# Side-chain preferences of a minibinder against a peroxiredoxin

The surface covered by the binder had two parts: a lysine-rich pair of strands, whose turn and flanks exposed leucine and tyrosine side chains, and a neighbouring polar patch at the start of a helix. It belonged to a thioredoxin-dependent peroxiredoxin from Actinomycetota.

Target sequence: MATIGEMAPDFSLPDQHGNTVTLAGRRGHRTLVFFYPKANTSGCTTQACGLRDVAEQIGDVAIIGISPDSPTRQLNWDTKHTLGFPLLSDPDHAVAEAFGSWGQKKLYGKVYDGIIRSAYLIDADGRIEQAWPKISPKDTPIKLLAALEA

Starting sequence of the 92-residue helical minibinder: PSALLRIAIELLIDGNPAARRALLRLADAIALEEEEGEEASEEEIAELKAGDEDDDGYDMVYDIMRRYVRFARRHGLDYRDRAAARAFARSQ

Predicted structure:
Amino acid sequence: MATIGEMAPDFSLPDQHGNTVTLAGRRGHRTLVFFYPKANTSGCTTQACGLRDVAEQIGDVAIIGISPDSPTRQLNWDTKHTLGFPLLSDPDHAVAEAFGSWGQKKLYGKVYDGIIRSAYLIDADGRIEQAWPKISPKDTPIKLLAALEA
Amino acid sequence: PSALLRIAIELLIDGNPAARRALLRLADAIALEEEEGEEASEEEIAELKAGDEDDDGYDMVYDIMRRYVRFARRHGLDYRDRAAARAFARSQ
């Protein structure tokens, strides 16, 4: 699980345009990384649009979304909502697992593994500045803004 | 098929009445959304969310049910019938 003060797990993943995005390439800037279960679903759209809507308030903080979705599905979602930030494809959920954002979930008593909706603020040196290992869609932009004000 | 897809199909076929009802209410909302372009209201999805102990499985179930409703319509099936859910399971 990603822990405040520790180095964030590294990643190198394709965005929705097929360009490789690395966490190491973000050094010098703060980055919000958020994990969501599936592009173009209601809760994920609320979360992503909420982050889009605060993007001009947060200045030089980058926003990066990560899910198991293909780059094509991510691109269609980005285009539909004009999200405007990188959406990375983690099809084997290895990056999510490294952050602690893949785990056991339940629906009507039935157990399954899946993406745990989460967010992490990573500082300019690549260390975890804030961790929200489970966060609601509506809380995501609110918690980010609060963390940046501090 | 994903574990959550198999669970959703199981609940549609053999799930307790509350679980099945929640999924069918979601299917009804999805069917209306595709005809009129409306999003499901909080009330229409509240029963499903009550059964979602981790409060974020809804997104995946919604996608599964959208695929199911579209499958049923494409094949001339009534998504409320268990036979449609069984046909969907075989197609996956």

All structures were predicted, and every binding outcome was computed from their interfaces rather than measured. Each mutant was made from, and compared with, the current lead, initially the starting design. Substitutions always refer to the binder.

## 1. Leu48 to Tyr and Val61 to Lys

With Leu48 to Tyr and Val61 to Lys, predicted binding went down. The original residues, in helices 3 and 4, had only grazed target Tyr108 and Leu107, respectively. No reliable pose emerged, although lysine would plausibly be unwelcome beside a leucine on an already basic surface.

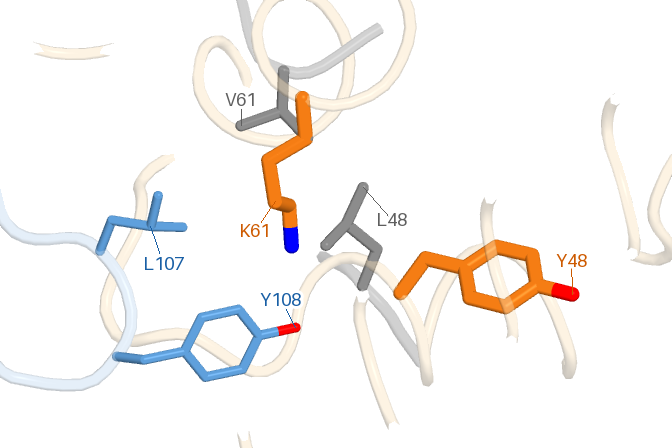
Val61 to Lys and Leu48 to Tyr near Leu107 and Tyr108, with old side chains gray, new ones orange and target residues blue. Throughout, dashed lines are the polar contacts of just the one model drawn; only those that persist from model to model count as bonds in the text.

## 2. Ile7 to Tyr, Ala19 to Tyr and Asp59 to Ala

As for Ile7 to Tyr, Ala19 to Tyr and Asp59 to Ala, modelled binding worsened. Ile7 had rested against target Lys110 and Tyr112, and Ala19 against target Tyr108. Asp59 had hydrogen-bonded to the target backbone at Gly43 and Cys44 and paired with Arg117. Alanine can do neither, but the pose was uncertain and no substitution could be singled out.

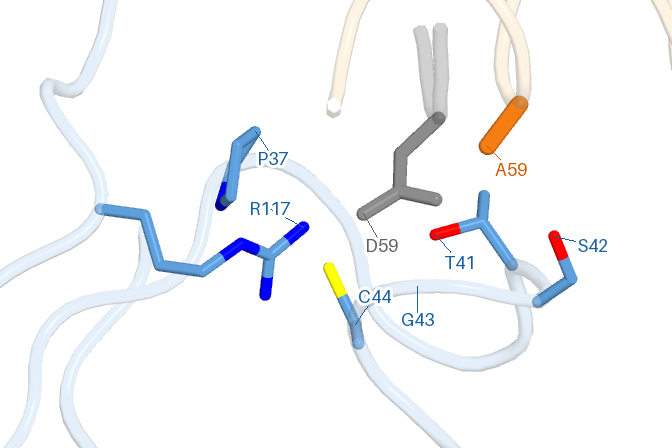
Asp59 to Ala beside target Gly43, Cys44 and Arg117.

## 3. Leu4 to Lys, Glu47 to Lys and Asp59 to Tyr

The net result of Leu4 to Lys, Glu47 to Lys and Asp59 to Tyr was poorer predicted binding. Leu4 had contacted target Tyr112, and the Glu47 backbone had hydrogen-bonded to target Tyr108. The mutant could not be placed confidently; losing acids while adding lysines probably suited the basic site poorly.

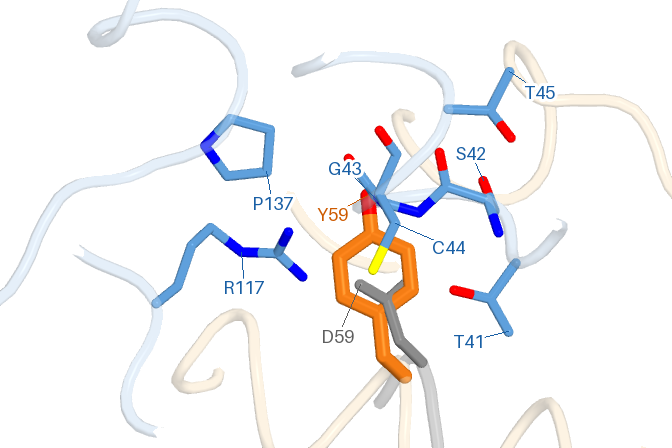
Asp59 to Tyr, overlaid on the earlier pose, near target Thr41, Gly43 and Arg117.

## 4. Leu4 to Met and Asp56 to Glu

The model suggested that Leu4 to Met with Asp56 to Glu lowered affinity. Asp56, in helix 4, had formed a salt bridge with target Lys105 and a hydrogen bond to the target's Arg117 backbone. Charge was conserved, suggesting that side-chain length or shape mattered at either position, though no dependable pose showed how.

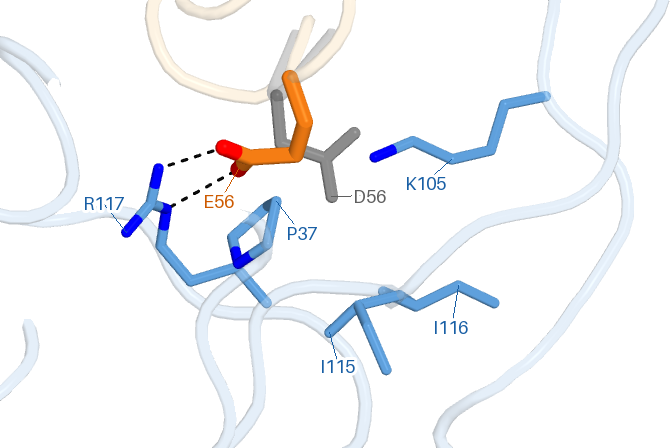
Asp56 to Glu among target Lys105, Ile116 and Arg117.

## 5. Gly57 to Val

With Gly57 to Val, predicted binding rose sharply. The helix 4 glycine had scarcely reached target Lys105 and Tyr112, whereas valine packed against target Lys105 and Leu107. Binder Ile7 also gained contact with that leucine, and binder Asp54 exchanged packing for a salt bridge with that lysine. Valine probably filled a hydrophobic gap and may have steadied the helix. This mutant became the current lead.

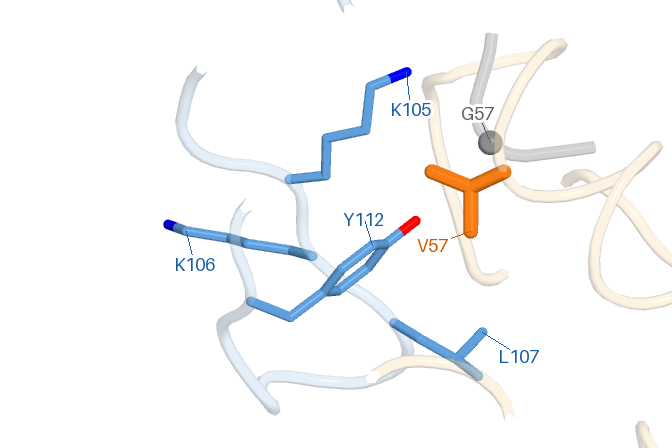
Gly57 to Val beside target Lys105, Leu107 and Tyr112.

## 6. Ile7 to Gln, Ala19 to Leu and Asp63 to Gln

When it came to Ile7 to Gln, Ala19 to Leu and Asp63 to Gln, computed binding became much worse. Ile7 had lain against target Leu107, Lys110 and Tyr112, while Asp63 had paired with target Arg73. Glutamine would offer less hydrophobic surface and no charge, but without a credible pose this explanation remained tentative.

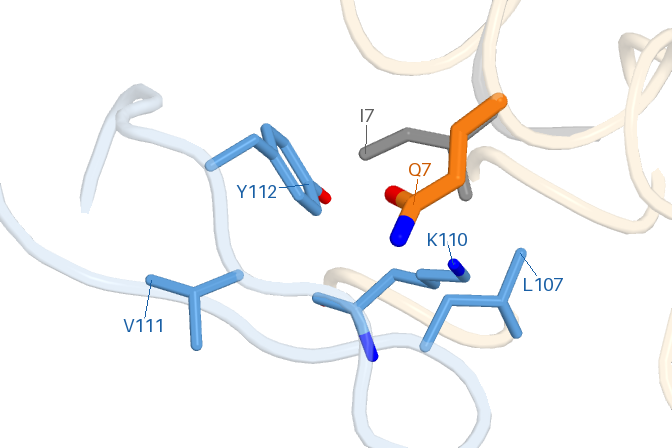
Ile7 to Gln, overlaid on the earlier pose, near target Leu107, Lys110 and Tyr112.

## 7. Ala3 to Leu, Ile7 to Thr and Asp52 to Glu

Overall, Ala3 to Leu, Ile7 to Thr and Asp52 to Glu gave poorer predicted binding. Leu3 reached target Asp113 as well as Tyr112, but Thr7 lost that tyrosine, and Glu52 made no persistent contact. Thinner hydrophobic packing at position 7 may have contributed.

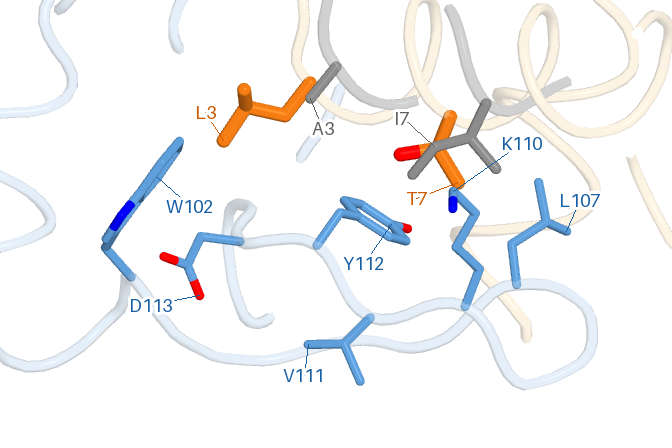
Ile7 to Thr and Ala3 to Leu near target Leu107, Tyr112 and Asp113.

## 8. Asp54 to Tyr

The model indicated that Asp54 to Tyr left affinity far lower. This loop aspartate had formed a salt bridge with target Lys105, which a bulky neutral ring cannot replace. That loss was a likely cause, although the mutant's placement was unresolved.

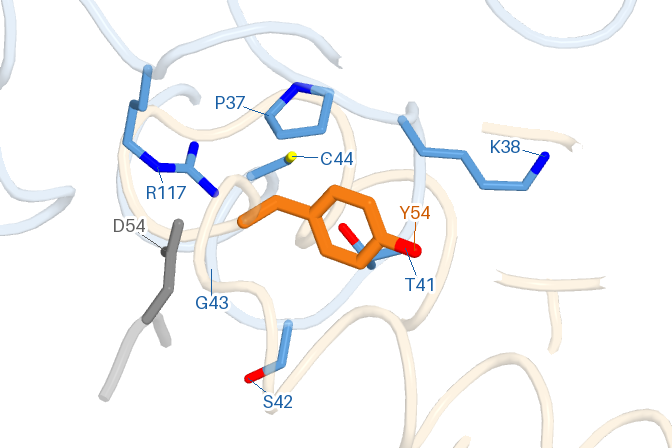
Asp54 to Tyr, overlaid on the earlier pose, with target Pro37, Thr41 and Arg117.

## 9. Ala19 to Tyr and Ala22 to Phe

After Ala19 to Tyr and Ala22 to Phe, predicted binding fell steeply. Both helix 2 alanines had sat against target Tyr108. Tyr19 kept that contact, Phe22 only brushed the ring, and binder Asp54 lost its salt bridge to target Lys105. The larger side chains may have disturbed a close fit.

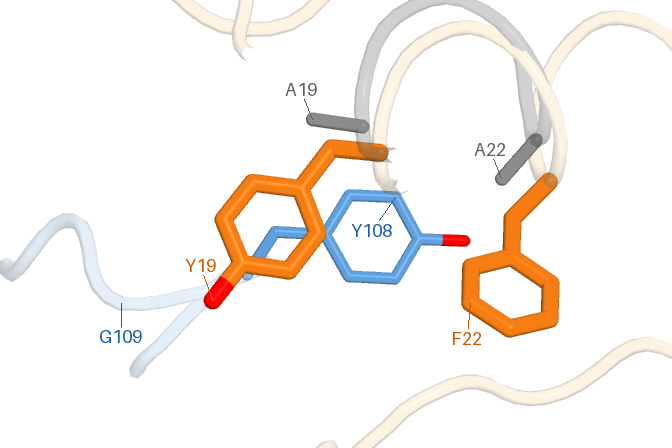
Ala19 to Tyr and Ala22 to Phe beside target Tyr108 and Gly109.

## 10. Asp59 to Met

In the case of Asp59 to Met, modelled binding worsened greatly. The aspartate had hydrogen-bonded to the backbone of target Gly43, near a helix start, where exposed amides generally favor a carboxylate. No trustworthy pose emerged, but losing this interaction would also fit the alanine and tyrosine results.

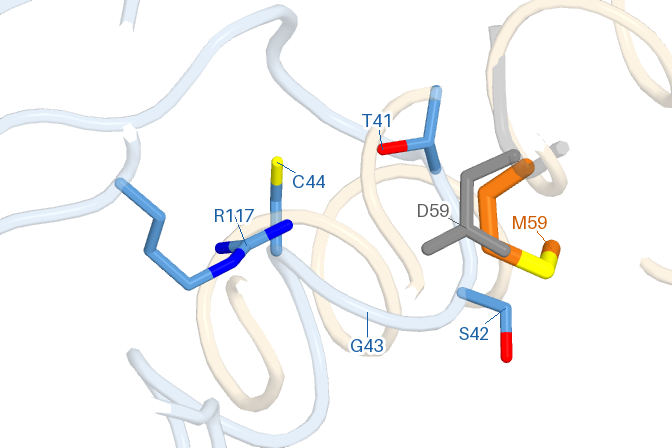
Asp59 to Met, overlaid on the earlier pose, near target Gly43, Cys44 and Arg117.

## 11. Ala3 to Ile

The outcome of Ala3 to Ile was poorer predicted binding. Both side chains touched target Tyr112 from helix 1, and binder Asp59 and Asp63 gained packing elsewhere. The contacts did not explain the decline.

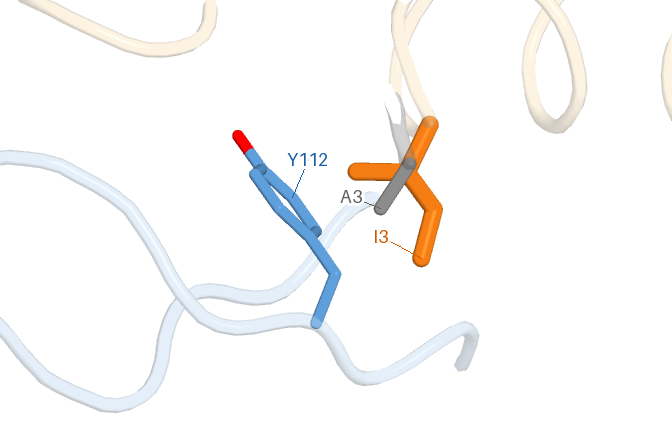
Ala3 to Ile beside target Tyr112.

## 12. Ala18 to Ile and Val61 to Trp

The model suggested that Ala18 to Ile with Val61 to Trp left affinity much lower. Ala18 had lain at the edge of target Tyr108, and Val61 against target Leu107. Tryptophan may have been too large, though an uncertain pose and the accompanying substitution left this open.

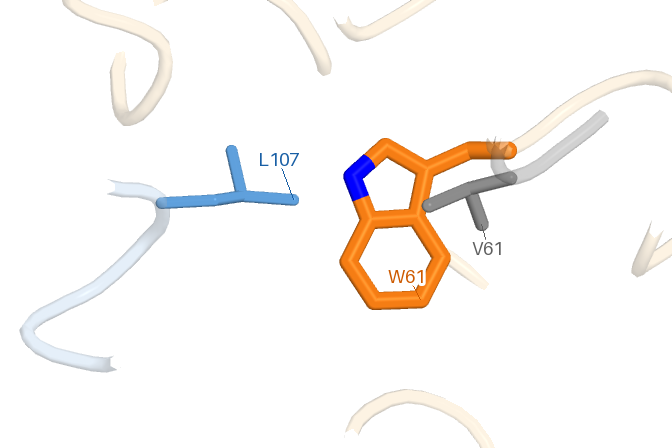
Val61 to Trp beside target Leu107.

## 13. Ala19 to Asp and Asp52 to Phe

With Ala19 to Asp and Asp52 to Phe, predicted binding went up greatly. Position 19 stayed against target Tyr108. Loop residue Asp52 had only skimmed target Lys106, whereas Phe52 packed against target Leu107. Covering that leucine plausibly outweighed a lost salt bridge between binder Asp56 and target Lys105, although neither substitution was tested alone. Both were carried into the current lead.

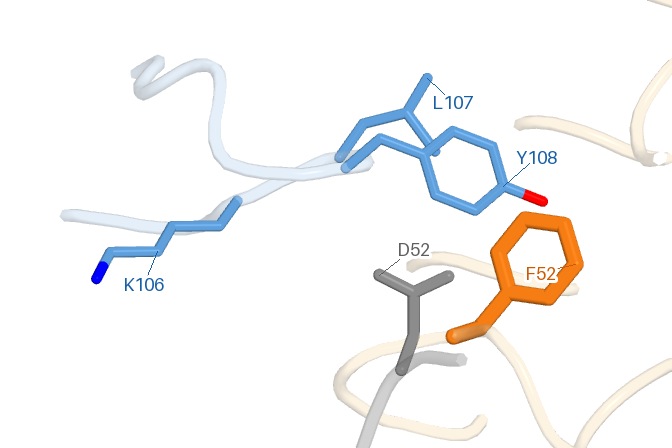
Asp52 to Phe near target Lys106, Leu107 and Tyr108.

## 14. Ala3 to Leu, Asp19 to Ala and Gly51 to Glu

As for Ala3 to Leu, Asp19 to Ala and Gly51 to Glu, computed binding improved. Leu3 turned a marginal contact with target Tyr112 into packing. The restored Ala19 still met target Tyr108, to which Glu51 in helix 3 now hydrogen-bonded through backbone and side chain. Binder Asp56 also regained its salt bridge to target Lys105. Credit could not be apportioned, and all three substitutions entered the current lead.

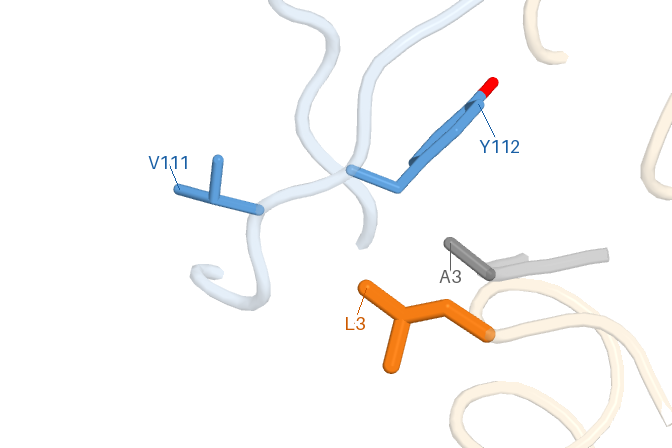
Ala3 to Leu beside target Val111 and Tyr112.

## 15. Leu4 to Tyr, Glu10 to Gln and Glu42 to Asp

Taken together, Leu4 to Tyr, Glu10 to Gln and Glu42 to Asp gave far poorer predicted binding. Leu4 had nestled against target Leu107 and Tyr112, Glu10 had paired with target Lys110, and Glu42 had lacked a stable partner. Crowding or lost charge pairing was plausible, but no convincing pose distinguished them.

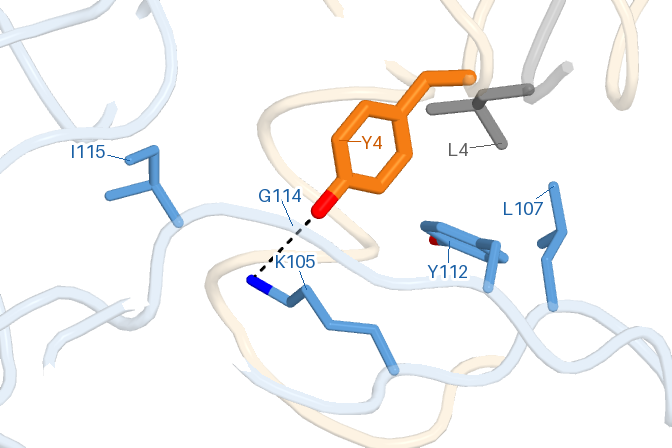
Leu4 to Tyr among target Lys105, Leu107 and Tyr112.

## 16. Leu3 to Val, Ala19 to Tyr and Phe52 to Tyr

According to the model, Leu3 to Val, Ala19 to Tyr and Phe52 to Tyr left affinity far lower. The new residues retained their respective target partners, Tyr112, Tyr108 and Leu107. However, target Tyr108 lost its contact with binder Ala22 and its hydrogen bond to the binder's Glu51 backbone, possibly because bulk at position 19 shifted the fit.

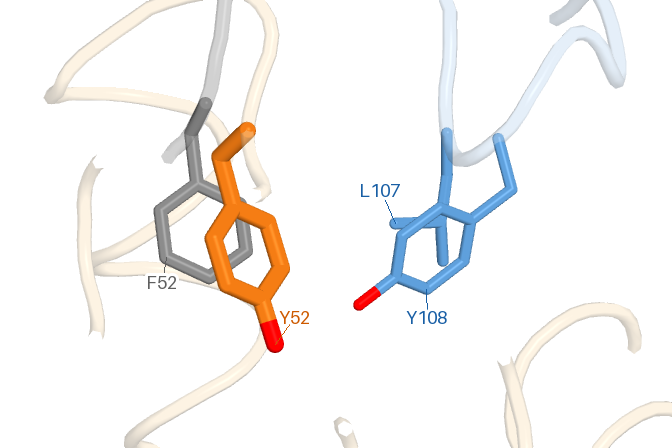
Phe52 to Tyr beside target Leu107 and Tyr108.

## 17. Glu42 to Arg

With Glu42 to Arg, predicted binding dropped sharply. Neither residue held a steady target contact from helix 3, so local interactions offered no explanation. Elsewhere, binder Glu51 lost its hydrogen bonds to target Tyr108 and helix 1 repacked, perhaps as an indirect consequence of the charge reversal.

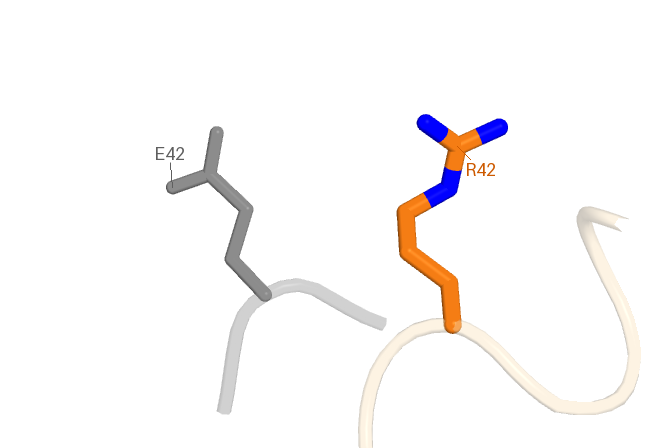
Glu42 to Arg, with the old binder overlaid on the new pose and no target residue near enough to draw.

## 18. Ala22 to Leu and Phe52 to Ser

When it came to Ala22 to Leu and Phe52 to Ser, modelled binding became much worse. Leu22 still met target Tyr108, but Ser52 merely grazed it. Binder positions 7 and 52 both lost target Leu107, and binder Glu51 lost its hydrogen bonds. Uncovering the target leucine probably contributed, as might the added bulk at position 22.

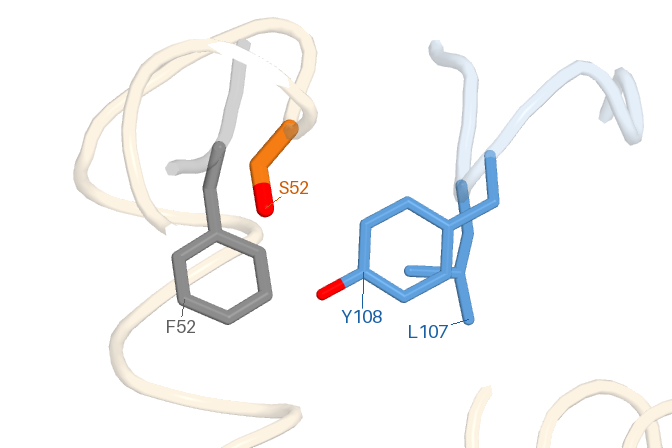
Phe52 to Ser beside target Leu107 and Tyr108.

## The resulting design and the target's preferences

Mutant 14 was the best overall, with a confidently modelled interface and far better predicted binding than the start. It carried Ala3 to Leu, Gly51 to Glu, Asp52 to Phe and Gly57 to Val.

Final sequence: PSLLLRIAIELLIDGNPAARRALLRLADAIALEEEEGEEASEEEIAELKAEFEDDDVYDMVYDIMRRYVRFARRHGLDYRDRAAARAFARSQ

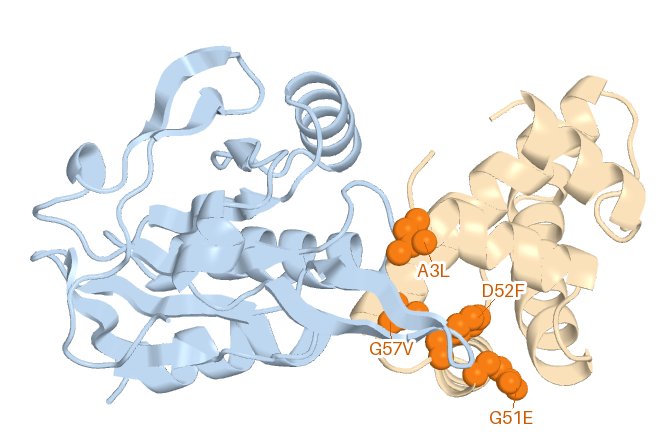
The final complex, with the target pale blue, the binder pale orange and side chains differing from the start as orange spheres.

The predictions favored hydrophobic cover over target Lys105, Leu107 and Tyr112, supplied by binder Leu3, Leu4, Ile7, Leu11, Phe52, Val57 and Val61. Of these, only Val57 had its benefit isolated. Around target Tyr108, the preferred design combined small alanines at positions 19 and 22 with hydrogen bonds from Glu51.

They also favored acids facing the target's basic residues: binder Glu10 at target Lys110, binder Asp54 and Asp56 at target Lys105 and Lys134, and binder Asp63 at target Lys38 and Arg73. Binder Asp59 engaged both target Arg117 and the Gly43 and Cys44 backbone. Single substitutions argued against neutral replacements for Asp54 or Asp59, isoleucine at position 3 and arginine at position 42. Combined substitutions argued, less directly, against added lysines, polar residues at positions 7 and 52, and aromatic bulk at positions 4, 19, 22 and 61.